Interviewer: What is the target, and where does the binder sit?

Designer: It is a protein from Micrococcales containing a maleylpyruvate isomerase N-terminal domain, and our sequence may cover just one domain. A nanobody sits on a mostly helical surface with many charged side chains. Structures and outcomes here are all computed, so read every effect on binding as a prediction.

Interviewer: These are the sequences, each numbered sequentially, without an antibody numbering scheme.

Target: MTEHASQLCRQAQARLMHRVVQLTDKDIRSPSLLPDWTVGHVLTHLARNADAHSRRLSGALHGRDVPKYESGQEQRRNEIQEGSTRSAREIIADLNVSMSHLEEIFTQCTSSRVA

Starting nanobody: QVQLVESGGGLVQAGGSLRLSCAVSGRILSALDFGWFRQAPGKEREFVATIRWSDGNTLYADSVKGRFTISRDTAKNMVFLQMNSLKIEDTALYYCAVINSGQTGNRYNSEYYRYWGQGTQVTVSS

Co-folded model of the target and the binder:
């Protein structure tokens, strides 16, 4: 039942965004627990993950074959590096938009039972 | 969610000009890029141009560079495509579409654009 999993995902995303919107530029530049990555890298990575899940879920909803990450792994890594240098405001906006889009696709999945 | 409505298409003679408009609405537009794609009959959808809402940064397909100009009006929430020196090969259905600005390496790739308008027809006659 995807409806229950969708609700848990939305709740987790809301908790994440609540904590993230308070972050400053100094926070964004701070080291993360991952080697060589700042908090900005981690948040940018989460945004790109949300985008990828949105593409795959939307494709599955409409019966389409959506390419996996394999051919775009270097490009995705470059996007994370570029994204990590942005201001906190920009990174937070990026993550908010990506999470909101994924949430919208989840809603379509729970309400679209008949085609 | 983002809504996109194109207008301004029509019939124009080769060498002429036409201006397409895309009315945009939605939250956090500053995190989005807005692009124009086109699709001629029997062909795949083709990238034309894209603009970043936040700073106006643009990218153009080589086939339109120097002839087409993409712009945006942040006060009126509009994206424009000014098309000059039109050629018969520019005949197509033109779509406005949106991508998250953070996907910087995929601004030209239609598969990464998540919301699309219905399209507006541009027909260039000899």
């Amino acid at each position: 039942m995807t409806e229950h999993a969708s609700q848990l995902c939305r709740q987790a995303q809301a908790r994440l965004m609540h904590r993230v919107v308070q972050l400053t530029d100094k926070d964004i530049r701070s080291p993360s627990l991952l080697p060589d990555w700042t908090v900005g890298h981690v948040l940018t990575h989460l945004a790109r993950n949300a985008d990828a899940h949105s593409r795959r879920l939307s494709g599955a909803l409409h019966g389409r074959d959506v390419p996996k990450y394999e051919s775009g792994q270097e490009q995705r890594r470059n996007e994370i590096q570029e994204g990590s240098t942005r201001s906190a405001r920009e990174i937070i906006a990026d993550l908010n938009v990506s999470m909101s889009h994924l949430e919208e696709i989840f809603t379509q999945c729970t309400s679209s039972r008949v085609a | 969610q983002v809504q996109l409505v194109e207008s301004g298409g029509g019939l124009v003679q080769a060498g002429g000009s036409l201006r397409l408009s895309c009315a945009v609405s939605g939250r956090i537009l500053s995190a989005l890029d807005f692009g124009w794609f086109r699709q001629a009959p029997g062909k795949e959808r083709e990238f034309v141009a894209t603009i970043r809402w936040s700073d106006g940064n643009t990218l153009y397909a080589d086939s339109v560079k120097g002839r087409f100009t993409i712009s945006r009006d942040t006060a009126k929430n509009m994206v424009f495509l000014q098309m000059n020196s039109l050629k018969i090969e520019d005949t197509a259905l033109y779509y406005c579409a949106v991508i998250n600005s953070g996907q910087t390496g995929n601004r030209y790739n239609s598969e990464y654009y998540r919301y699309w308008g219905q399209g507006t027809q541009v027909t260039v006659s000899s």

What touches what?

Designer: The binder's CDR1 loop lies against a helix carrying the target's A93 and V97. Its CDR3 loop reaches along that helix to H101 and E104, and across a polar area including the target's R48, D51, E79 and E82. Each trial makes a substitution in the binder and is compared with the reference, the best design so far.

Interviewer: What does T104→S do in CDR3?

Designer: The modelled interface deteriorates. Threonine hydrogen-bonds to the target's E82, and so does serine, so the contacts don't explain the loss. Threonine's extra methyl may help steady the loop.

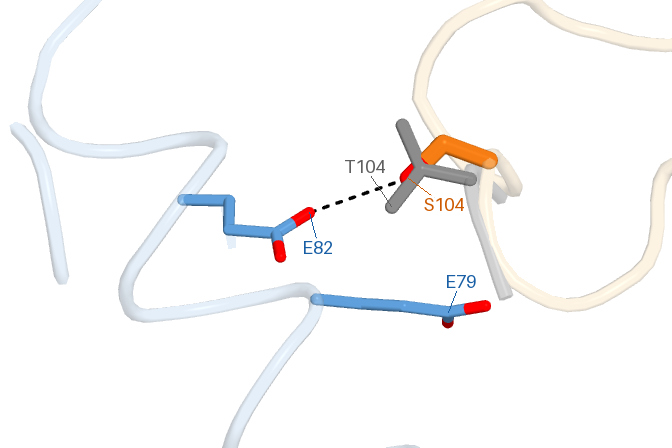
T104→S near the target's E79 and E82, with the old side chain gray, the new one orange and target residues blue. Dashes in these pictures mark polar contacts in a single prediction; only those that persist from model to model count as bonds in the text.

Interviewer: And N100→D, also in CDR3?

Designer: That variant is a much poorer predicted binder. Asparagine hydrogen-bonds to the target's S98 and to the side chain and backbone of D94. With aspartate, no reliable binding arrangement emerges. The shape is similar, but the amide's hydrogen-bond donor is gone, and a negative charge beside D94 is probably unwelcome.

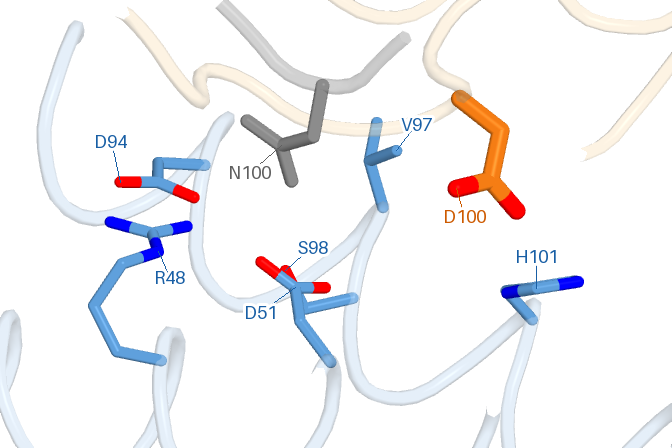
N100→D overlaid on the reference pose, with the target's R48, D51, D94 and S98.

Interviewer: What about A31→K in CDR1?

Designer: The modelled interface deteriorates sharply. Alanine rests against the target's A93 and V97, whereas the lysine variant cannot be placed with confidence. I infer that this close, nonpolar contact suits a methyl group far better than a long, charged chain.

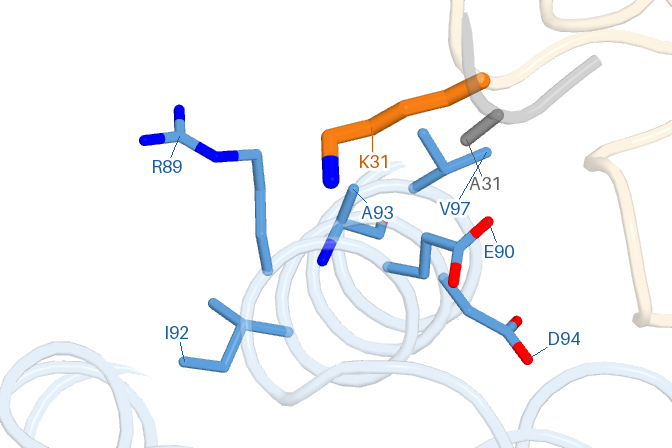
A31→K overlaid on the reference pose, near the target's E90, A93, D94 and V97.

Interviewer: Back in CDR3, how does Q103→W fare?

Designer: It makes a far poorer predicted binder. Glutamine lies against the target's R48 and D51, and with tryptophan the pose becomes uncertain. A slender, flexible, polar side chain can fit among charged neighbours, where a rigid double ring may lack room.

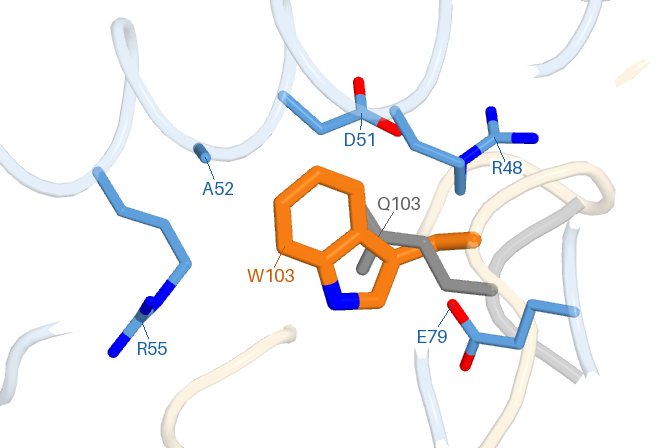
Q103→W overlaid on the reference pose, with the target's R48, D51 and R55.

Interviewer: Next is R114→Y, late in CDR3.

Designer: The modelled interface improves, and this becomes the reference. Arginine touches the target's H101 and hydrogen-bonds to the backbone of V97. Tyrosine gives up that bond but stays against H101. An aromatic ring plausibly makes a better partner for the histidine, enough to outweigh the lost bond.

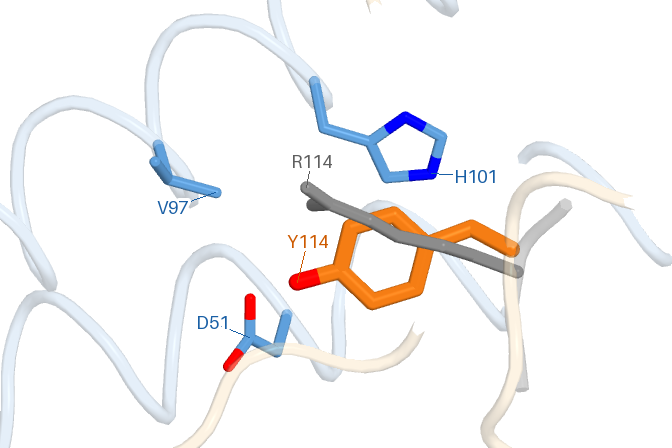
R114→Y beside the target's D51, V97 and H101.

Interviewer: With Y114 in place, what does I28→S do in CDR1?

Designer: The result is a poorer predicted binder. Isoleucine covers the target's A93, N96 and V97, while serine only grazes the last two. The binder's A31 also loses contact with V97, although Y114 gains it. Serine seems too small and polar to cover this patch.

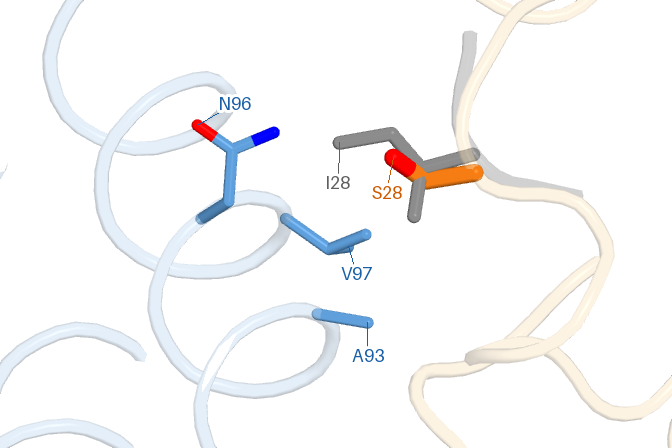
I28→S beside the target's A93, N96 and V97.

Interviewer: And A31→E?

Designer: The modelled interface deteriorates badly. Alanine's fit against the target's A93 and V97 gives way to a complex with no dependable pose. Both charges have now fared poorly here, which suggests the trouble is size, or charge of either sign.

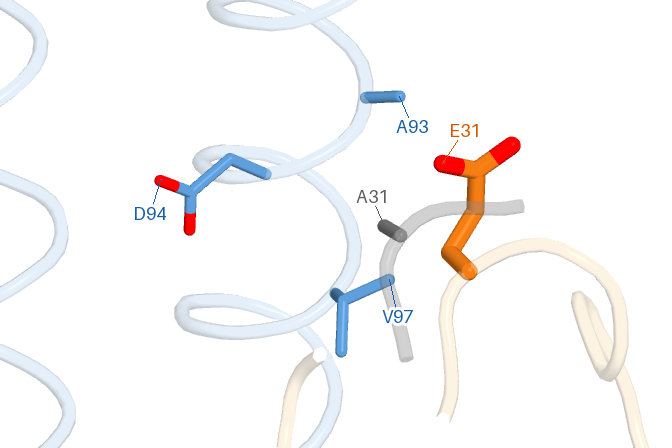
A31→E with the target's A93, D94 and V97.

Interviewer: What happens with G102→F in CDR3?

Designer: We get a much poorer predicted binder. Glycine only brushes the target's R48, E79, R86 and D94, and the phenylalanine variant finds no convincing position. Light contact need not mean spare room. The loop may need glycine's small size or its unusual backbone freedom to pass these residues.

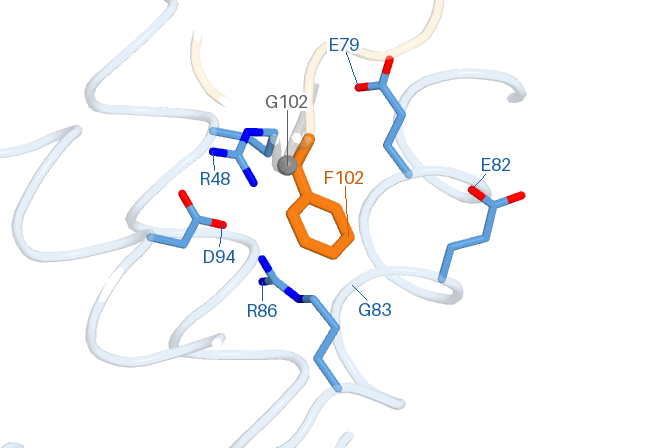
G102→F among the target's R48, E79, R86 and D94.

Interviewer: How about N100→Y?

Designer: The modelled interface deteriorates greatly. In the current reference, asparagine hydrogen-bonds to the target's R48, D94 and S98. With tyrosine, the placement is unreliable. Its hydroxyl can form hydrogen bonds too, but sits at the end of a large ring, probably beyond where the compact amide meets its partners.

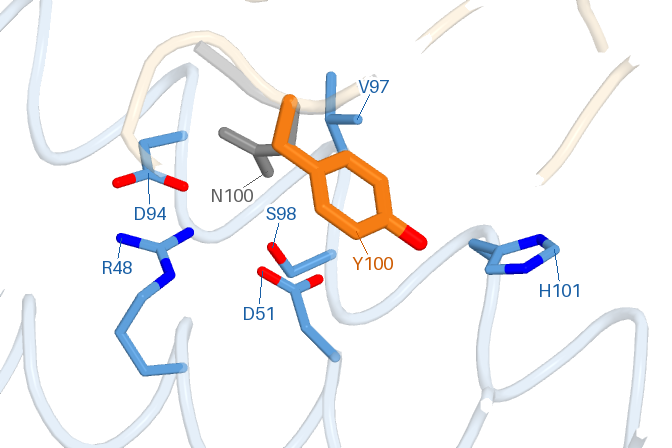
N100→Y overlaid on the reference pose, with the target's R48, D94 and S98.

Interviewer: What does Y114→D give?

Designer: A far poorer predicted binder. Tyrosine leans on the target's H101, and with aspartate there is no trustworthy pose. A short, charged side chain offers little surface for packing, and it may also be repelled by the target's nearby D51.

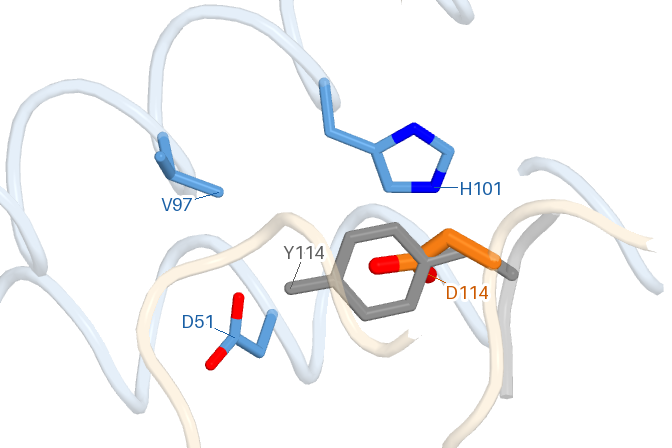
Y114→D overlaid on the reference pose, with the target's D51, V97 and H101.

Interviewer: And Y114→W?

Designer: This is a better predicted binder, and it takes over as the reference. Tryptophan keeps tyrosine's contact with the target's H101 and extends to V97, so the broader ring probably covers the helix more fully.

Other parts of CDR3 adjust. The binder's N100 trades its hydrogen bonds with the target's D94 for one with D51. The backbone of G102 gains a hydrogen bond to the target's R48, while Q103 loses contact with that arginine. These shifts may contribute too.

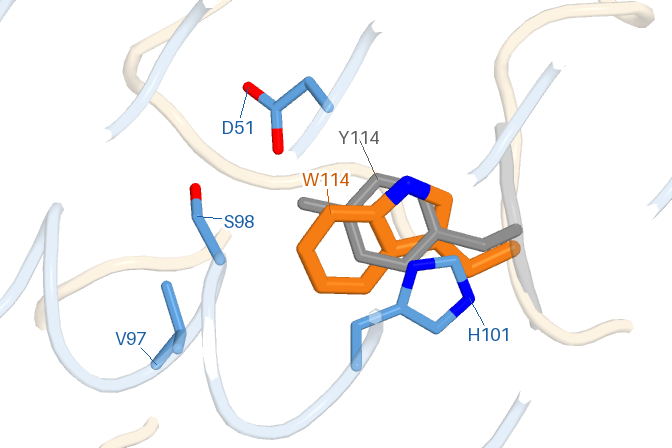
Y114→W beside the target's D51, V97, S98 and H101.

Interviewer: From there, what does G102→S do?

Designer: The modelled interface deteriorates severely. Glycine's backbone hydrogen-bonds to the target's R48, and serine also bonds to R48, but neighbouring contacts come apart. The binder's Q103 leaves the target's D51, T104 loses its hydrogen bond to E82, and G105 loses its backbone bond to E79. A new contact between the binder's Q1 and the target's E104 does not compensate. Taken with phenylalanine, this suggests that even a small side chain disturbs the loop's shape.

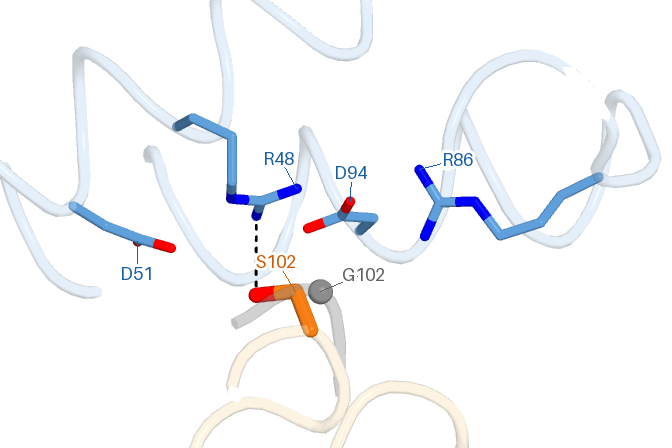
G102→S with the target's R48, D51, R86 and D94.

Interviewer: What about Y115→W, at the end of CDR3?

Designer: The modelled interface is essentially unchanged in quality, so Y115 stays. Tyrosine lies against the target's H101 and E104 and hydrogen-bonds to E104. Tryptophan retains the H101 contact and the hydrogen bond, though not the packing with E104. Either aromatic with a donor group appears to serve.

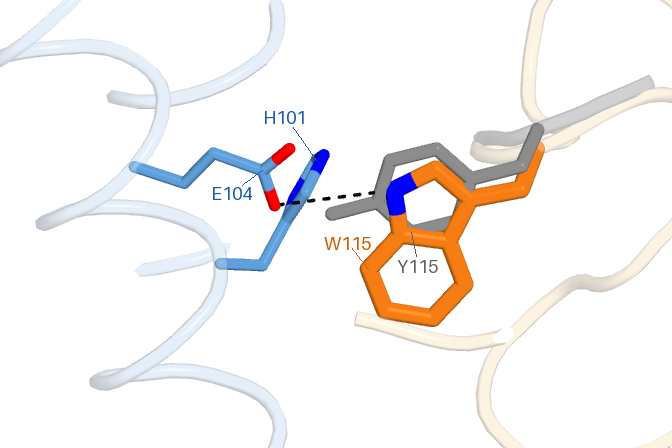
Y115→W beside the target's H101 and E104.

Interviewer: How does A31→W turn out?

Designer: As a much poorer predicted binder. Tryptophan keeps alanine's contacts with the target's A93 and V97 and adds E90, but the binder's I28 loses touch with N96. The ring may be nudging CDR1 out of place. Since tryptophan is uncharged, size is the simplest explanation shared with lysine and glutamate.

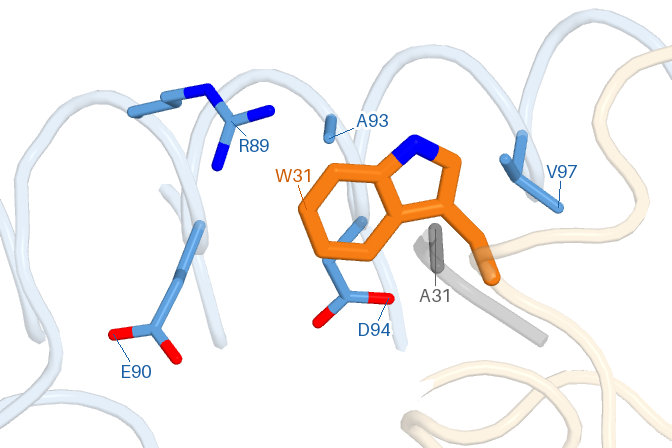
A31→W with the target's E90, A93 and V97.

Interviewer: And Y115→R?

Designer: The modelled interface deteriorates. Arginine forms a salt bridge with the target's E104, but gives up tyrosine's packing against H101 and E104. The binder's W114 also loses contact with V97, and G102 loses its backbone bond to R48. A salt bridge near the surface competes with water, and here it apparently cannot replace a ring against the histidine.

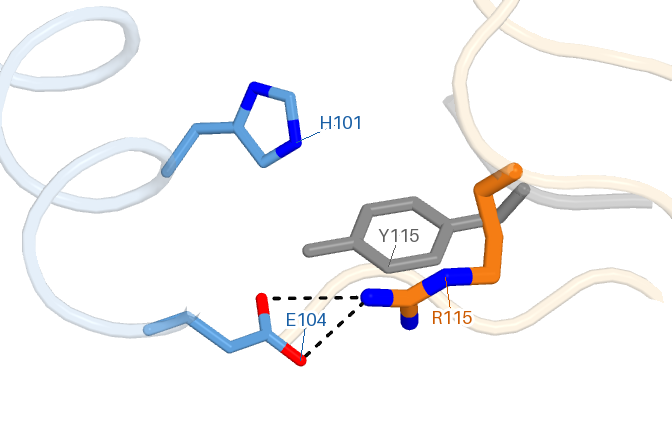
Y115→R beside the target's H101 and E104.

Interviewer: What does I28→L do?

Designer: It is neither a better nor a poorer predicted binder to any clear degree, and I28 is kept. Leucine lacks isoleucine's contact with the target's A93 but still covers N96 and V97. Set beside serine, it suggests that nonpolar bulk matters more than exact branching.

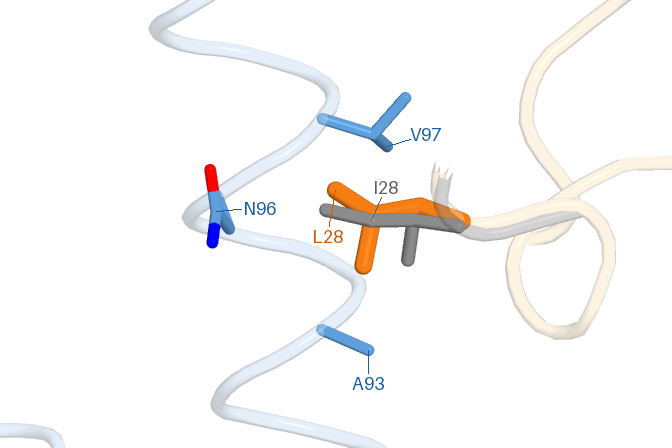
I28→L beside the target's A93, N96 and V97.

Interviewer: What about N100→L?

Designer: The modelled interface deteriorates drastically. Asparagine now hydrogen-bonds to the target's D51 and S98, and leucine leaves the pose unresolved. It is similar in size, but its side chain cannot form those bonds. With aspartate and tyrosine, this points to a need for something compact, neutral and polar.

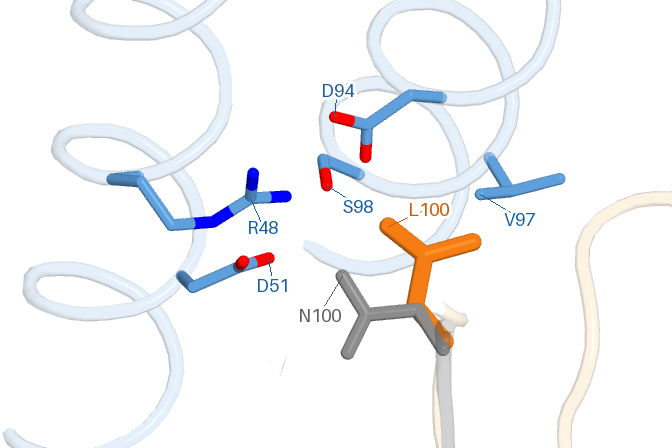
N100→L overlaid on the reference pose, with the target's D51, D94 and S98.

Interviewer: And E111→G in CDR3?

Designer: The modelled interface holds about level, so E111 remains. Glutamate hydrogen-bonds to the target's R55 through its backbone, whereas glycine hardly reaches R55. New hydrogen bonds link the binder's Q103 to R55, N106 to E79, and Y112 to the backbone of the target's Y69. These may offset the loss.

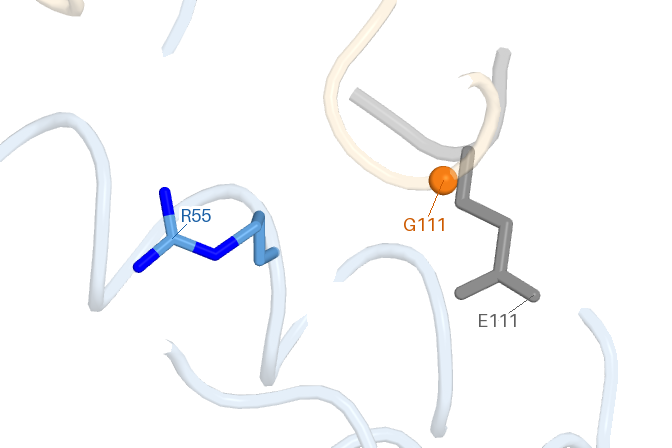
E111→G beside the target's R55.

Interviewer: Which design is best overall?

Designer: The one with W114, reached through R114→Y and then Y114→W. It differs from the start only there, yet is a far better predicted binder, with a confidently modelled interface.

Final nanobody: QVQLVESGGGLVQAGGSLRLSCAVSGRILSALDFGWFRQAPGKEREFVATIRWSDGNTLYADSVKGRFTISRDTAKNMVFLQMNSLKIEDTALYYCAVINSGQTGNRYNSEYYWYWGQGTQVTVSS

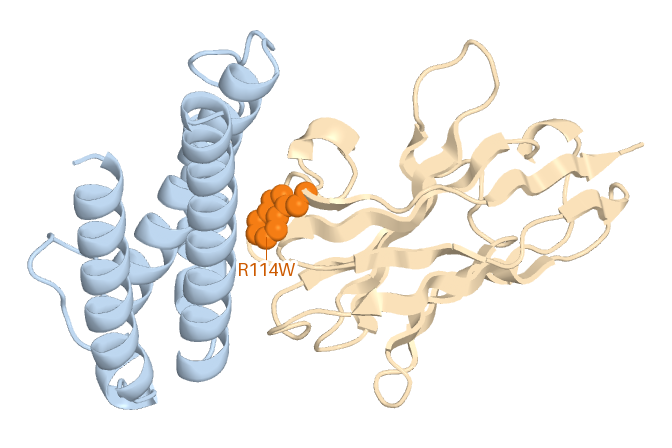
The final complex, with the target pale blue, the binder pale orange and the changed side chain, W114, as orange spheres.

Interviewer: So what does this target want from a binder?

Designer: The predictions favor aromatic cover along the helix carrying the target's V97, H101 and E104. That means a broad ring at binder position 114, with tryptophan the best tried, and tyrosine or tryptophan at 115 to meet H101 and hydrogen-bond to E104. In CDR1, they favor isoleucine or leucine at 28 and a small alanine at 31, both against the target's V97.

On the polar side, they favor keeping CDR3 as it is: N100 bonding to the target's D51 and S98, G102 bringing its backbone to R48, Q103 against D51, and T104 bonding to E82. The binder's G105 and Y112 also make contacts, but are untested, and the glutamate at 111 appears dispensable.

They argue against bulk at 31 or 103, a side chain at 102, replacing the amide at 100, serine at 28 or 104, and charged residues in place of the rings at 114 and 115.